# Nanobody interface notes: the HNH domain-containing protein from Cyanophyceae

Target, HNH domain-containing protein (may be one domain of a longer chain): MATACFGECPLCGRSLKLTFHHLIPKKLHRRTRFKKAYSKAELNQGVWICRLCHDGIHDHYDEMALAKHFPTLESIKTDPKIQRHAEWVAKQKVRC

Starting nanobody: EVQLVESGGGLVQAGGSLRLSCVASGITIKNGVFAWYRQPPGNERDWVATISVFGTNYADSVKGRFTVSRDNAKNTLYLQMNSLEPEDTATYYCWDLFDEIWGQGTLVTVSS

Predicted starting complex, target first:
């Protein structure tokens, strides 16, 4: 399902391998209220970000909080906790 | 306290139209996820429509006839119901996905 993608991470700015982050986290897709509230296309929407940024998002917020407060890339980018993490990630070496 | 209050229900003849309102207090409707459900007499609640940051979604049975919208300034959700059929007779509820809060409902009766 997820395919490999390379590019600039929109959070940290590094150019490297990216991973797919579902804006409505995948774990929630099986819950009835989410299946009824969203179309399949909406549930599958996401953004490509690097592994360290992706892990940081999930380290800071659980799935329900992400769905409620961070349903768009812009909301993720403007969160102070995620910004601080992304600044740290930006300093990490990119391995080839 | 979070509260949702529906209004606008009533008796209408088949082919007619109604607009339902759901006024929210204690929360803002902007950027939230809200749905309309309906409960026909003697039946379970059925999903009708959803509004989210991604847009709107409709049950097949109402697609093209019903439109959900929101007015952020009035903190109010709307359900515009056109081309009503007797099968649309139900108590209509608005529902907040994340807080799992229901309104008390408003009755819509469509006569033939």
């Amino acid at each position: 399902m997820a395919t490999a993608c390379f590019g600039e991470c929109p959070l940290c700015g590094r150019s490297l391998k990216l991973t797919f982050h579902h804006l409505i986290p995948k774990k929630l897709h099986r819950r009835t209220r989410f299946k009824k509230a969203y179309s399949k296309a909406e549930l599958n929407q996401g953004v490509w970000i690097c592994r360290l940024c992706h892990d940081g998002i999930h380290d800071h917020y659980d799935e329900m909080a992400l769905a409620k407060h961070f349903p768009t890339l812009e909301s993720i980018k403007t969160d102070p906790k995620i910004q601080r993490h992304a600044e740290w990630v930006a300093k990490q070496k990119v391995r080839c | 306290e979070v509260q949702l209050v529906e209004s606008g229900g009533g008796l209408v003849q088949a082919g007619g139209s109604l607009r339902l309102s759901c006024v929210a207090s204690g929360i803002t409707i902007k950027n939230g996820v809200f749905a309309w459900y309906r409960q026909p007499p003697g039946n379970e609640r059925d999903w009708v429509a959803t509004i989210s940051v991604f847009g709107t979604n409709y049950a097949d049975s109402v697609k093209g006839r019903f439109t959900v919208s929101r007015d952020n300034a009035k903190n109010t959700l709307y359900l515009q119901m056109n081309s009503l059929e007797p099968e649309d007779t139900a108590t209509y509820y608005c529902w907040d996905l994340f807080d799992e809060i229901w309104g008390q409902g408003t009755l819509v009766t469509v006569s033939s």

Both the structures and the binding changes described here are outputs of computational models; none of them was measured in an experiment. Residues are numbered sequentially along each chain as shown.

## CDR1 and the end of CDR3

Trial 1 was V33A. In the starting nanobody, Val33 in CDR1 lay against the target's Tyr38. Summary for V33A: a predicted improvement, so it was carried forward as the template. Ala33 kept only a slight contact with Tyr38, while the binder's Ser52 in CDR2 now rested on that ring. The smaller side chain probably left more room for CDR2 beside Tyr38.

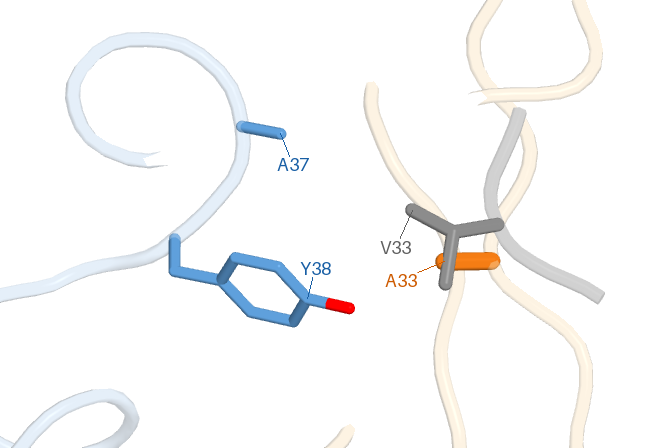
V33A beside Ala37 and Tyr38 of the target, with the old side chain in gray, the new one in orange and the target's residues in blue. Only one of the repeated predictions is pictured each time, with dashes for its possible hydrogen bonds; the text goes by what most predictions agree on, which may be fewer bonds.

Trial 2 was N31I/E100Q. Asn31 in CDR1 had only light contact with Lys68, Pro71 and Ser75 of the target, whereas Glu100 in CDR3 lay along Arg33 and formed a salt bridge with it. What is modeled in this case is N31I/E100Q, and it appears to enhance binding to the target; the pair joined the template. Ile31 touched Lys68 and His69 lightly, and Gln100 stayed against Arg33 without the salt bridge. The contacts do not explain a gain that came with the loss of a charge pair, and the trial does not separate the two mutations.

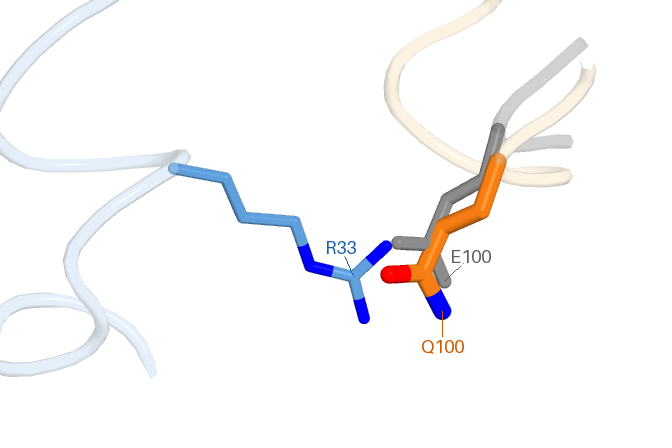
E100Q beside Arg33 of the target.

## Position 52 and its surroundings

Trial 3 was S52A. Ser52, in CDR2, sat against the target's Tyr38. If I had to sum up the prediction for S52A in a word, it'd be worse, and by a large margin; the template stayed as it was. Ala52 still touched Tyr38, so the listed contacts do not account for the drop. The missing hydroxyl, the only polar group on this side chain, is a possible reason.

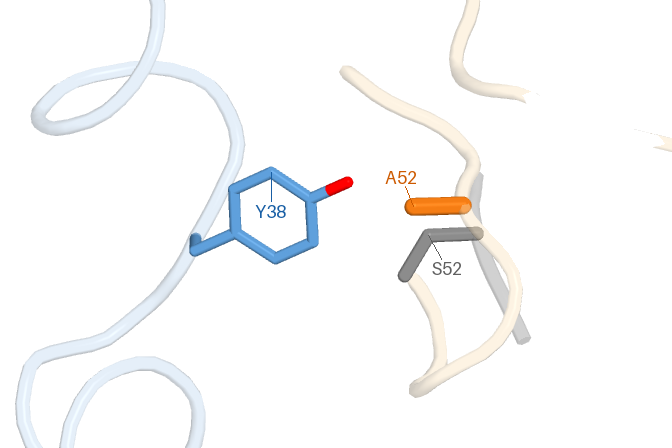
S52A beside Tyr38 of the target.

Trial 4 was G32S/D99E. Gly32 in CDR1 shared a backbone-to-backbone hydrogen bond with the target's Lys68, and Asp99 in CDR3 formed a salt bridge with the same lysine. If the binder undergoes G32S/D99E, its complex with the target is predicted to form less readily, so the template was kept. Glu99 preserved the salt bridge, but Ser32 had no lasting contact with the target. The lost backbone bond may have contributed, though neither mutation was tested alone.

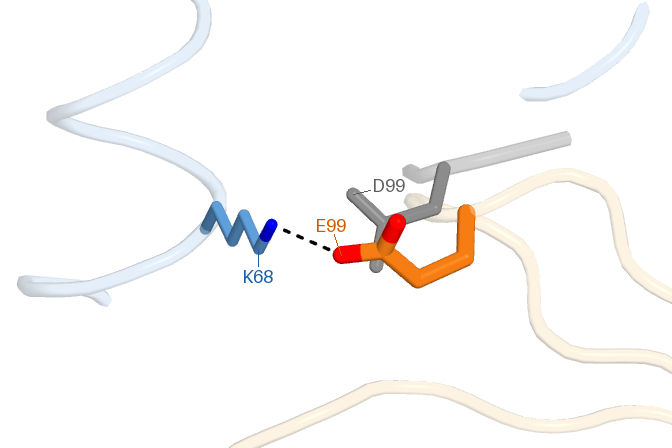
D99E beside Lys68 of the target.

Trial 5 was S52D, at the same serine facing Tyr38. Binding-wise, the S52D variant is predicted to be impaired, and it was not carried forward. Asp52 still lay against Tyr38 but brought a negative charge close to the target's Glu42. Repulsion between the two acids is a likely reason.

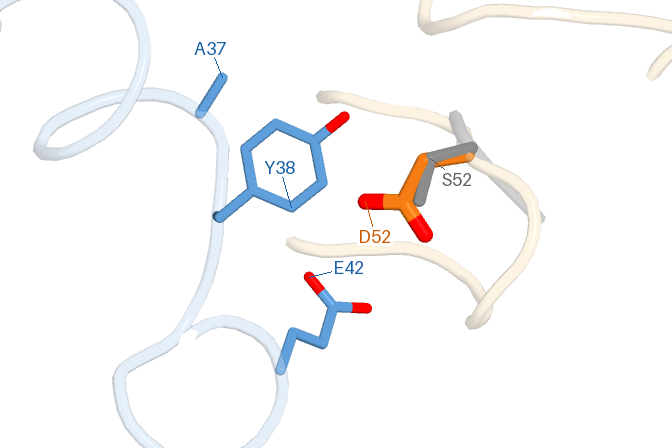
S52D beside Ala37, Tyr38 and Glu42 of the target.

Trial 6 was Q100L. Gln100, in CDR3, lay along the target's Arg33. With Q100L, the binder likely ranks alongside the template as a predicted binder, and the template was left unchanged. Leu100 covered Arg33 in much the same way. The arginine's long side chain can probably accept either a polar or a greasy neighbor here.

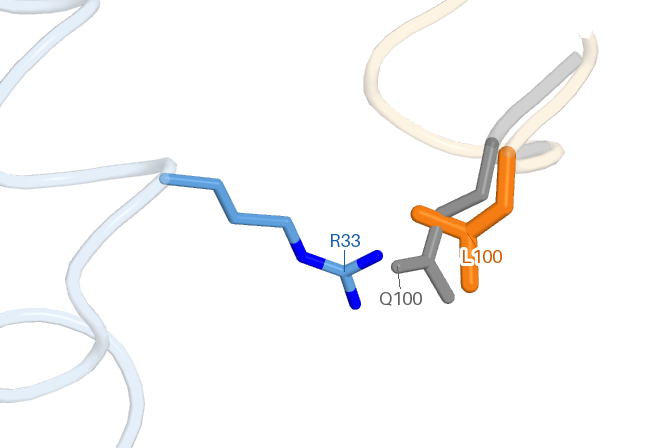
Q100L beside Arg33 of the target.

## CDR2 across Ala37, Tyr38 and Glu42

Trial 7 was T50F. Thr50, in CDR2, touched Ala37 of the target and hydrogen bonded to its backbone through the side chain. Summary for T50F: a predicted improvement, and Phe50 entered the template. The hydrogen bond was gone, but the new ring lay against both Ala37 and Tyr38. Elsewhere, Ile31 now rested on His69 and Pro71, and the backbone of the binder's Phe98 hydrogen bonded to Arg33. The larger aromatic surface plausibly outweighed the lost bond.

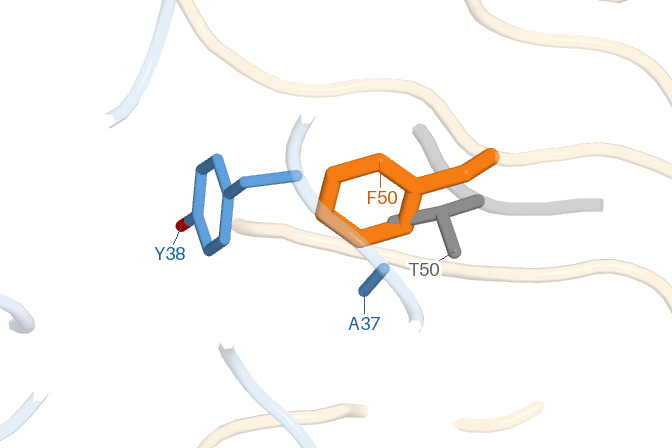
T50F beside Ala37 and Tyr38 of the target.

Trial 8 was S52T/V53A. Ser52 faced Tyr38, and Val53, its CDR2 neighbor, covered the target's Pro71 and Thr72. What is modeled in this case is S52T/V53A, and it appears to leave binding to the target unaffected; the template did not change. Thr52 stayed on Tyr38, Ala53 kept only Pro71, and Phe50 shifted its contact from Tyr38 to Lys36. Threonine retains the hydroxyl that alanine lacks, which may be why this pair was tolerated.

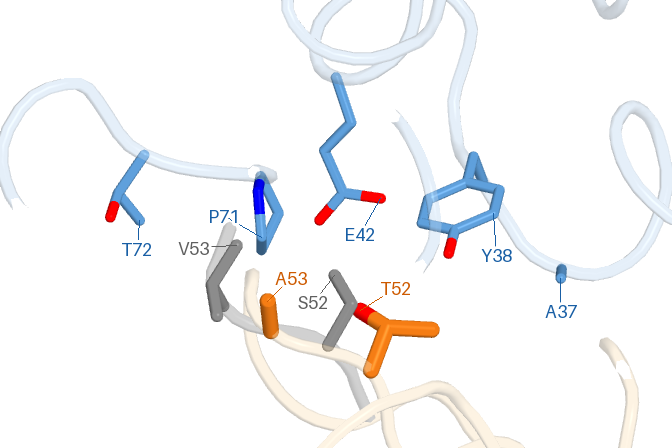
S52T/V53A beside Ala37, Tyr38, Glu42, Pro71 and Thr72 of the target.

Trial 9 was G55A/Q100L. Gly55 in CDR2 had a faint contact with the target's Glu42, and Gln100 lay along Arg33. If I had to sum up the prediction for G55A/Q100L in a word, it'd be worse, and the template was retained. Ala55 gained contact with Glu42 and a hydrogen bond to it from its own backbone, while Leu100 stayed on Arg33. Phe98's backbone bond to Arg33 disappeared, which may have offset those gains. Q100L had been neutral in the earlier template, which points toward G55A without proving it.

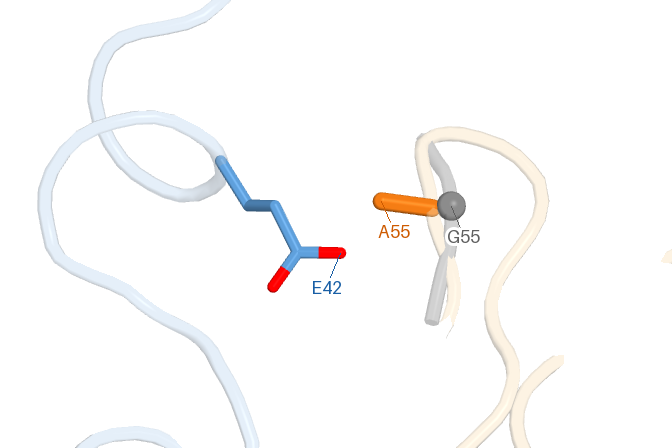
G55A beside Glu42 of the target.

Trial 10 was F54I. Phe54, in CDR2, reached Leu23, Ile24, Tyr38, Glu42 and Gln45 of the target. If the binder undergoes F54I, its complex with the target is predicted to form far less readily; the template stood. Ile54 held on to Tyr38 and Glu42 and picked up Pro71, but lost Leu23, Ile24 and Gln45. A shorter, non-aromatic side chain probably fills this site less well.

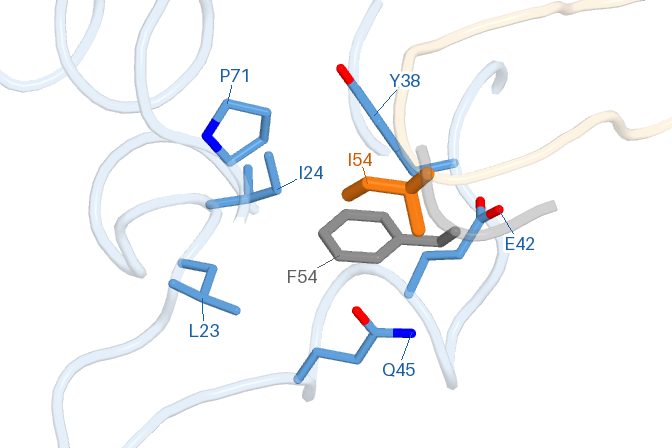
F54I beside Leu23, Ile24, Tyr38, Glu42, Gln45 and Pro71 of the target.

## Phe98 and Phe54

Trial 11 was V53A/F98V. Val53 covered Pro71 and Thr72; Phe98, in CDR3, lay over Phe34, Met64, Ala67 and Lys68 of the target, with its backbone bonded to Arg33. Binding-wise, the V53A/F98V variant is predicted to be impaired, so it was set aside. Val98 kept the backbone bond but no longer reached Phe34, and Asn57's hydrogen bonds to the target disappeared. The smaller residue at 98 likely covered less of the greasy patch, although the trial does not isolate it.

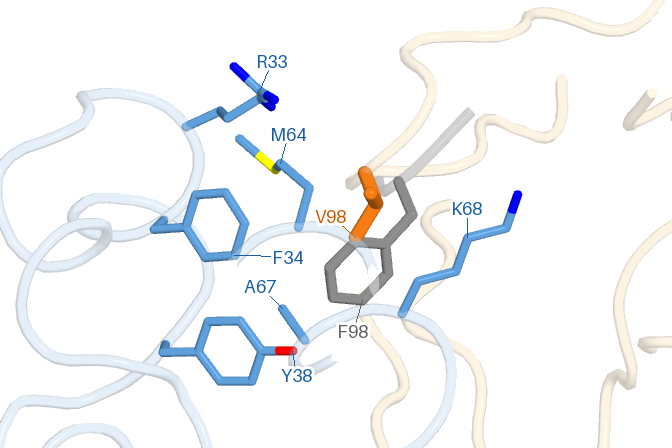
F98V beside Arg33, Phe34, Tyr38, Met64, Ala67 and Lys68 of the target.

Trial 12 was F50T/F54I, which removed two CDR2 rings: Phe50 on Ala37 and Tyr38, and Phe54 across Leu23, Ile24, Tyr38, Glu42 and Gln45. With F50T/F54I, the binder likely ranks below the template as a predicted binder, and the template was kept. Thr50 touched only Ala37, and Ile54 again lost Leu23, Ile24 and Gln45. Less aromatic surface is the likely common thread, but the pair does not show how much each ring matters.

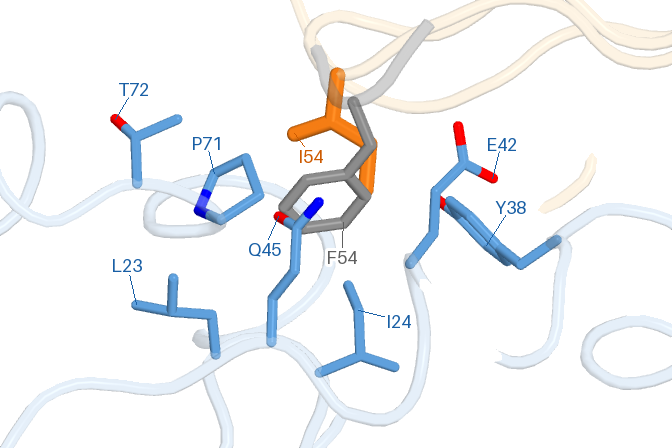
F54I, from the pair F50T/F54I, beside Leu23, Ile24, Tyr38, Glu42, Gln45, Pro71 and Thr72 of the target.

## Position 33 again, then along CDR3

Trial 13 was A33V, which put back the original residue where Ala33 only grazed Tyr38. Summary for A33V: a predicted setback, and a large one; alanine stayed in the template. Val33 lay against Tyr38, but Phe50 moved off that ring onto Lys36, and Phe54 lost Leu23. The bulkier valine probably crowded the neighboring CDR2 aromatics.

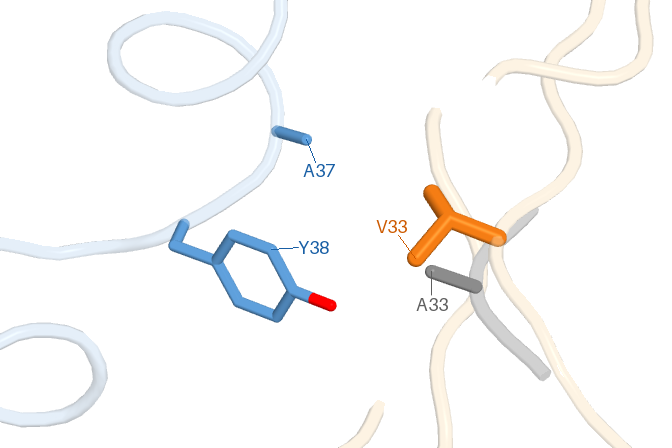
A33V beside Ala37 and Tyr38 of the target.

Trial 14 was F98W, at the phenylalanine covering Phe34, Met64, Ala67 and Lys68. What is modeled in this case is F98W, and it appears to impair binding to the target severely; Phe98 was kept. Trp98 touched the same four residues, but the backbone bond to Arg33 was lost, as was Asn57's bond to the backbone of Ala37. Tryptophan may simply be too large to fit without disturbing its surroundings.

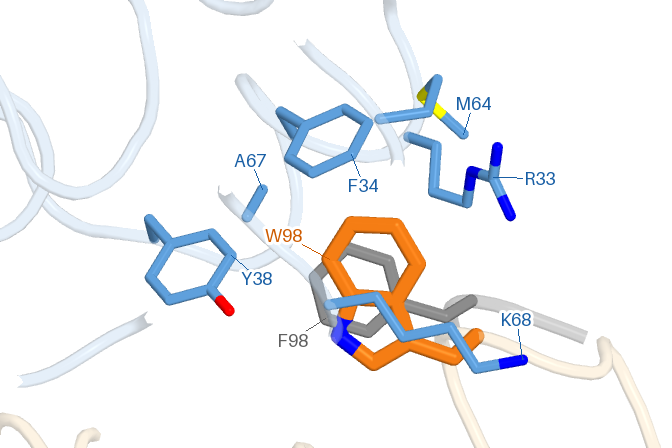
F98W beside Arg33, Phe34, Tyr38, Met64, Ala67 and Lys68 of the target.

Trial 15 was L97Y/F98N. Leu97 lay on Arg33 and Phe34 and hydrogen bonded to Arg33 through its backbone; Phe98 covered the neighboring patch. If I had to sum up the prediction for L97Y/F98N in a word, it'd be worse, again by a wide margin, and the template held. The model could not place this variant reliably, so its new contacts cannot be read. Small, polar asparagine is a poor chemical match for Phe98's greasy surroundings, but the share due to L97Y is unknown.

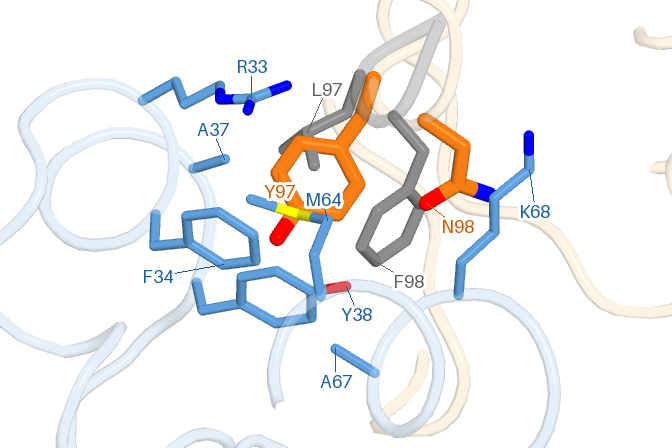
L97Y/F98N, laid onto the earlier design's pose, beside Arg33, Phe34, Ala37, Tyr38, Met64, Ala67 and Lys68 of the target.

## CDR1 position 31 and the remaining anchors

Trial 16 was I31N, a return to the original residue at a position where Ile31 rested on His69 and Pro71. If the binder undergoes I31N, its complex with the target is predicted to form as readily, and the template kept isoleucine. Asn31 still lay against Pro71 but let go of His69. That contact therefore seems to contribute little.

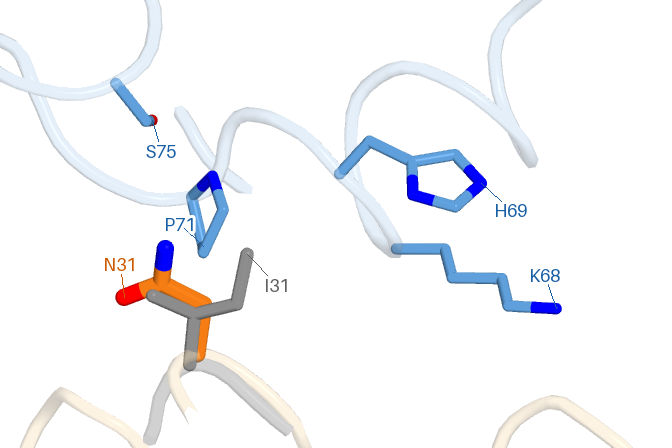
I31N beside Lys68, His69, Pro71 and Ser75 of the target.

Trial 17 was S52M/N57A. Ser52 faced Tyr38, while the side chain of Asn57, also in CDR2, hydrogen bonded to the backbone of Ala37 and to Glu42. Binding-wise, the S52M/N57A variant is predicted to be badly impaired, and the template did not change. Met52 spread over Ala37 and Tyr38, but Ala57 had no lasting contact. Alanine cannot replace asparagine's side-chain hydrogen bonds, a probable part of the loss, though the two mutations were not separated.

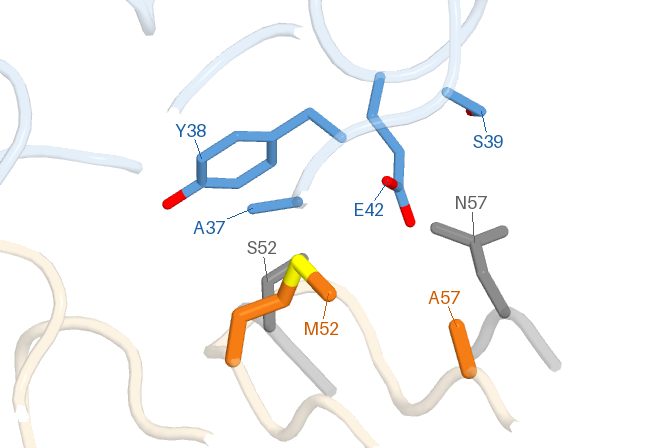
S52M/N57A beside Ala37, Tyr38, Ser39 and Glu42 of the target.

Trial 18 was W95E. Trp95, in CDR3, lay against the target's Arg33. With W95E, the binder likely ranks far below the template as a predicted binder, so tryptophan was kept. Glu95 made no lasting contact, despite carrying a charge opposite to that of Arg33, and Leu97 shifted from Phe34 toward Ala37 and Tyr38. The lost aromatic surface is the likely reason.

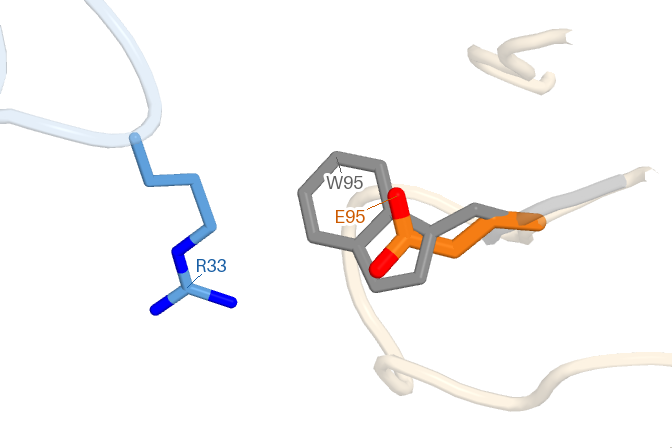
W95E beside Arg33 of the target.

Trial 19 was F54V/G55K. Phe54 spanned Leu23, Ile24, Tyr38, Glu42 and Gln45, and Gly55 barely met Glu42. Summary for F54V/G55K: a predicted setback, and a large one; the template remained in place. Lys55 formed a salt bridge with Glu42 and a hydrogen bond to the backbone of Ala37, but Val54 was left with faint contacts to Pro71 and Thr72. The new charge pair apparently did not make up for the lost ring, though the mutations came together.

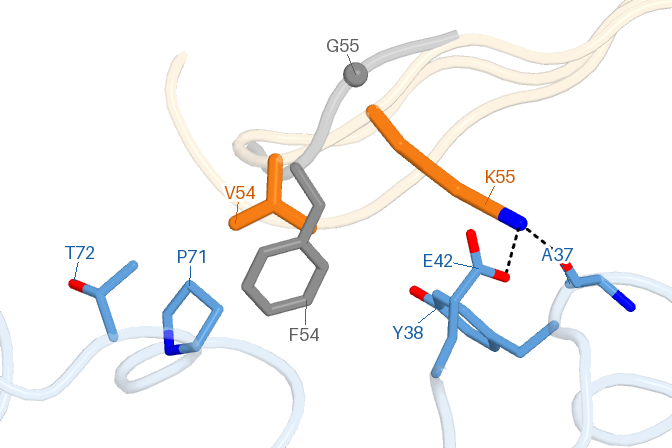
F54V/G55K, with the old binder laid onto the new pose, beside Ala37, Tyr38, Glu42, Pro71 and Thr72 of the target.

## The resulting nanobody

The overall best was the template set in trial 7. It carries N31I, V33A, T50F and E100Q, and is predicted to bind far better than the starting nanobody.

Final nanobody: EVQLVESGGGLVQAGGSLRLSCVASGITIKIGAFAWYRQPPGNERDWVAFISVFGTNYADSVKGRFTVSRDNAKNTLYLQMNSLEPEDTATYYCWDLFDQIWGQGTLVTVSS

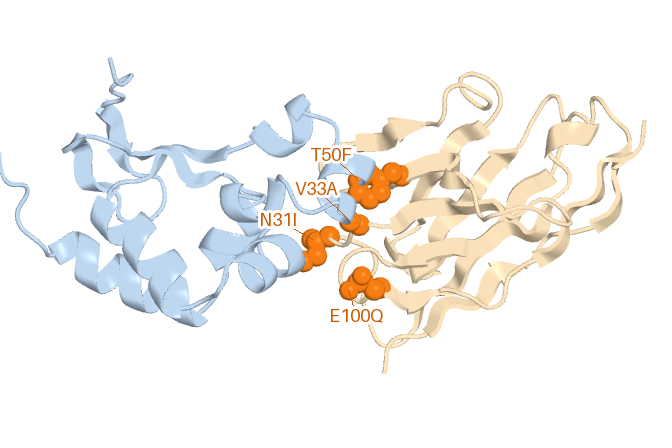
The whole final complex, with the target in pale blue, the binder in pale orange and the side chains that differ from the start shown as orange spheres.

## What this target wants from a binder

The predictions favor aromatic side chains at three binder positions: Phe54 across Leu23, Ile24, Tyr38, Glu42 and Gln45; Phe98 over Phe34, Met64, Ala67 and Lys68; and Trp95 on Arg33. Size matters as well as ring character, since tryptophan at 98 was predicted to be much worse than phenylalanine. Phe50 adds useful surface on Ala37 and Tyr38, and works alongside a small residue at 33; valine there is best avoided.

Position 52 favors a small side chain with a hydroxyl. Serine suited it and threonine was tolerated in a pair, while alanine and, near Glu42, aspartate were not. Asn57 looks worth keeping for its hydrogen bonds, and Gly55 worth leaving alone, but both rest on paired mutations. So does the case for keeping Gly32 and Asp99 opposite Lys68.

Positions 31 and 100 are more forgiving: isoleucine and asparagine were predicted to be equivalent at 31, as were glutamine and leucine at 100 when tested alone. Above all, the predictions advise against trading a well-buried ring for a new polar or charged contact.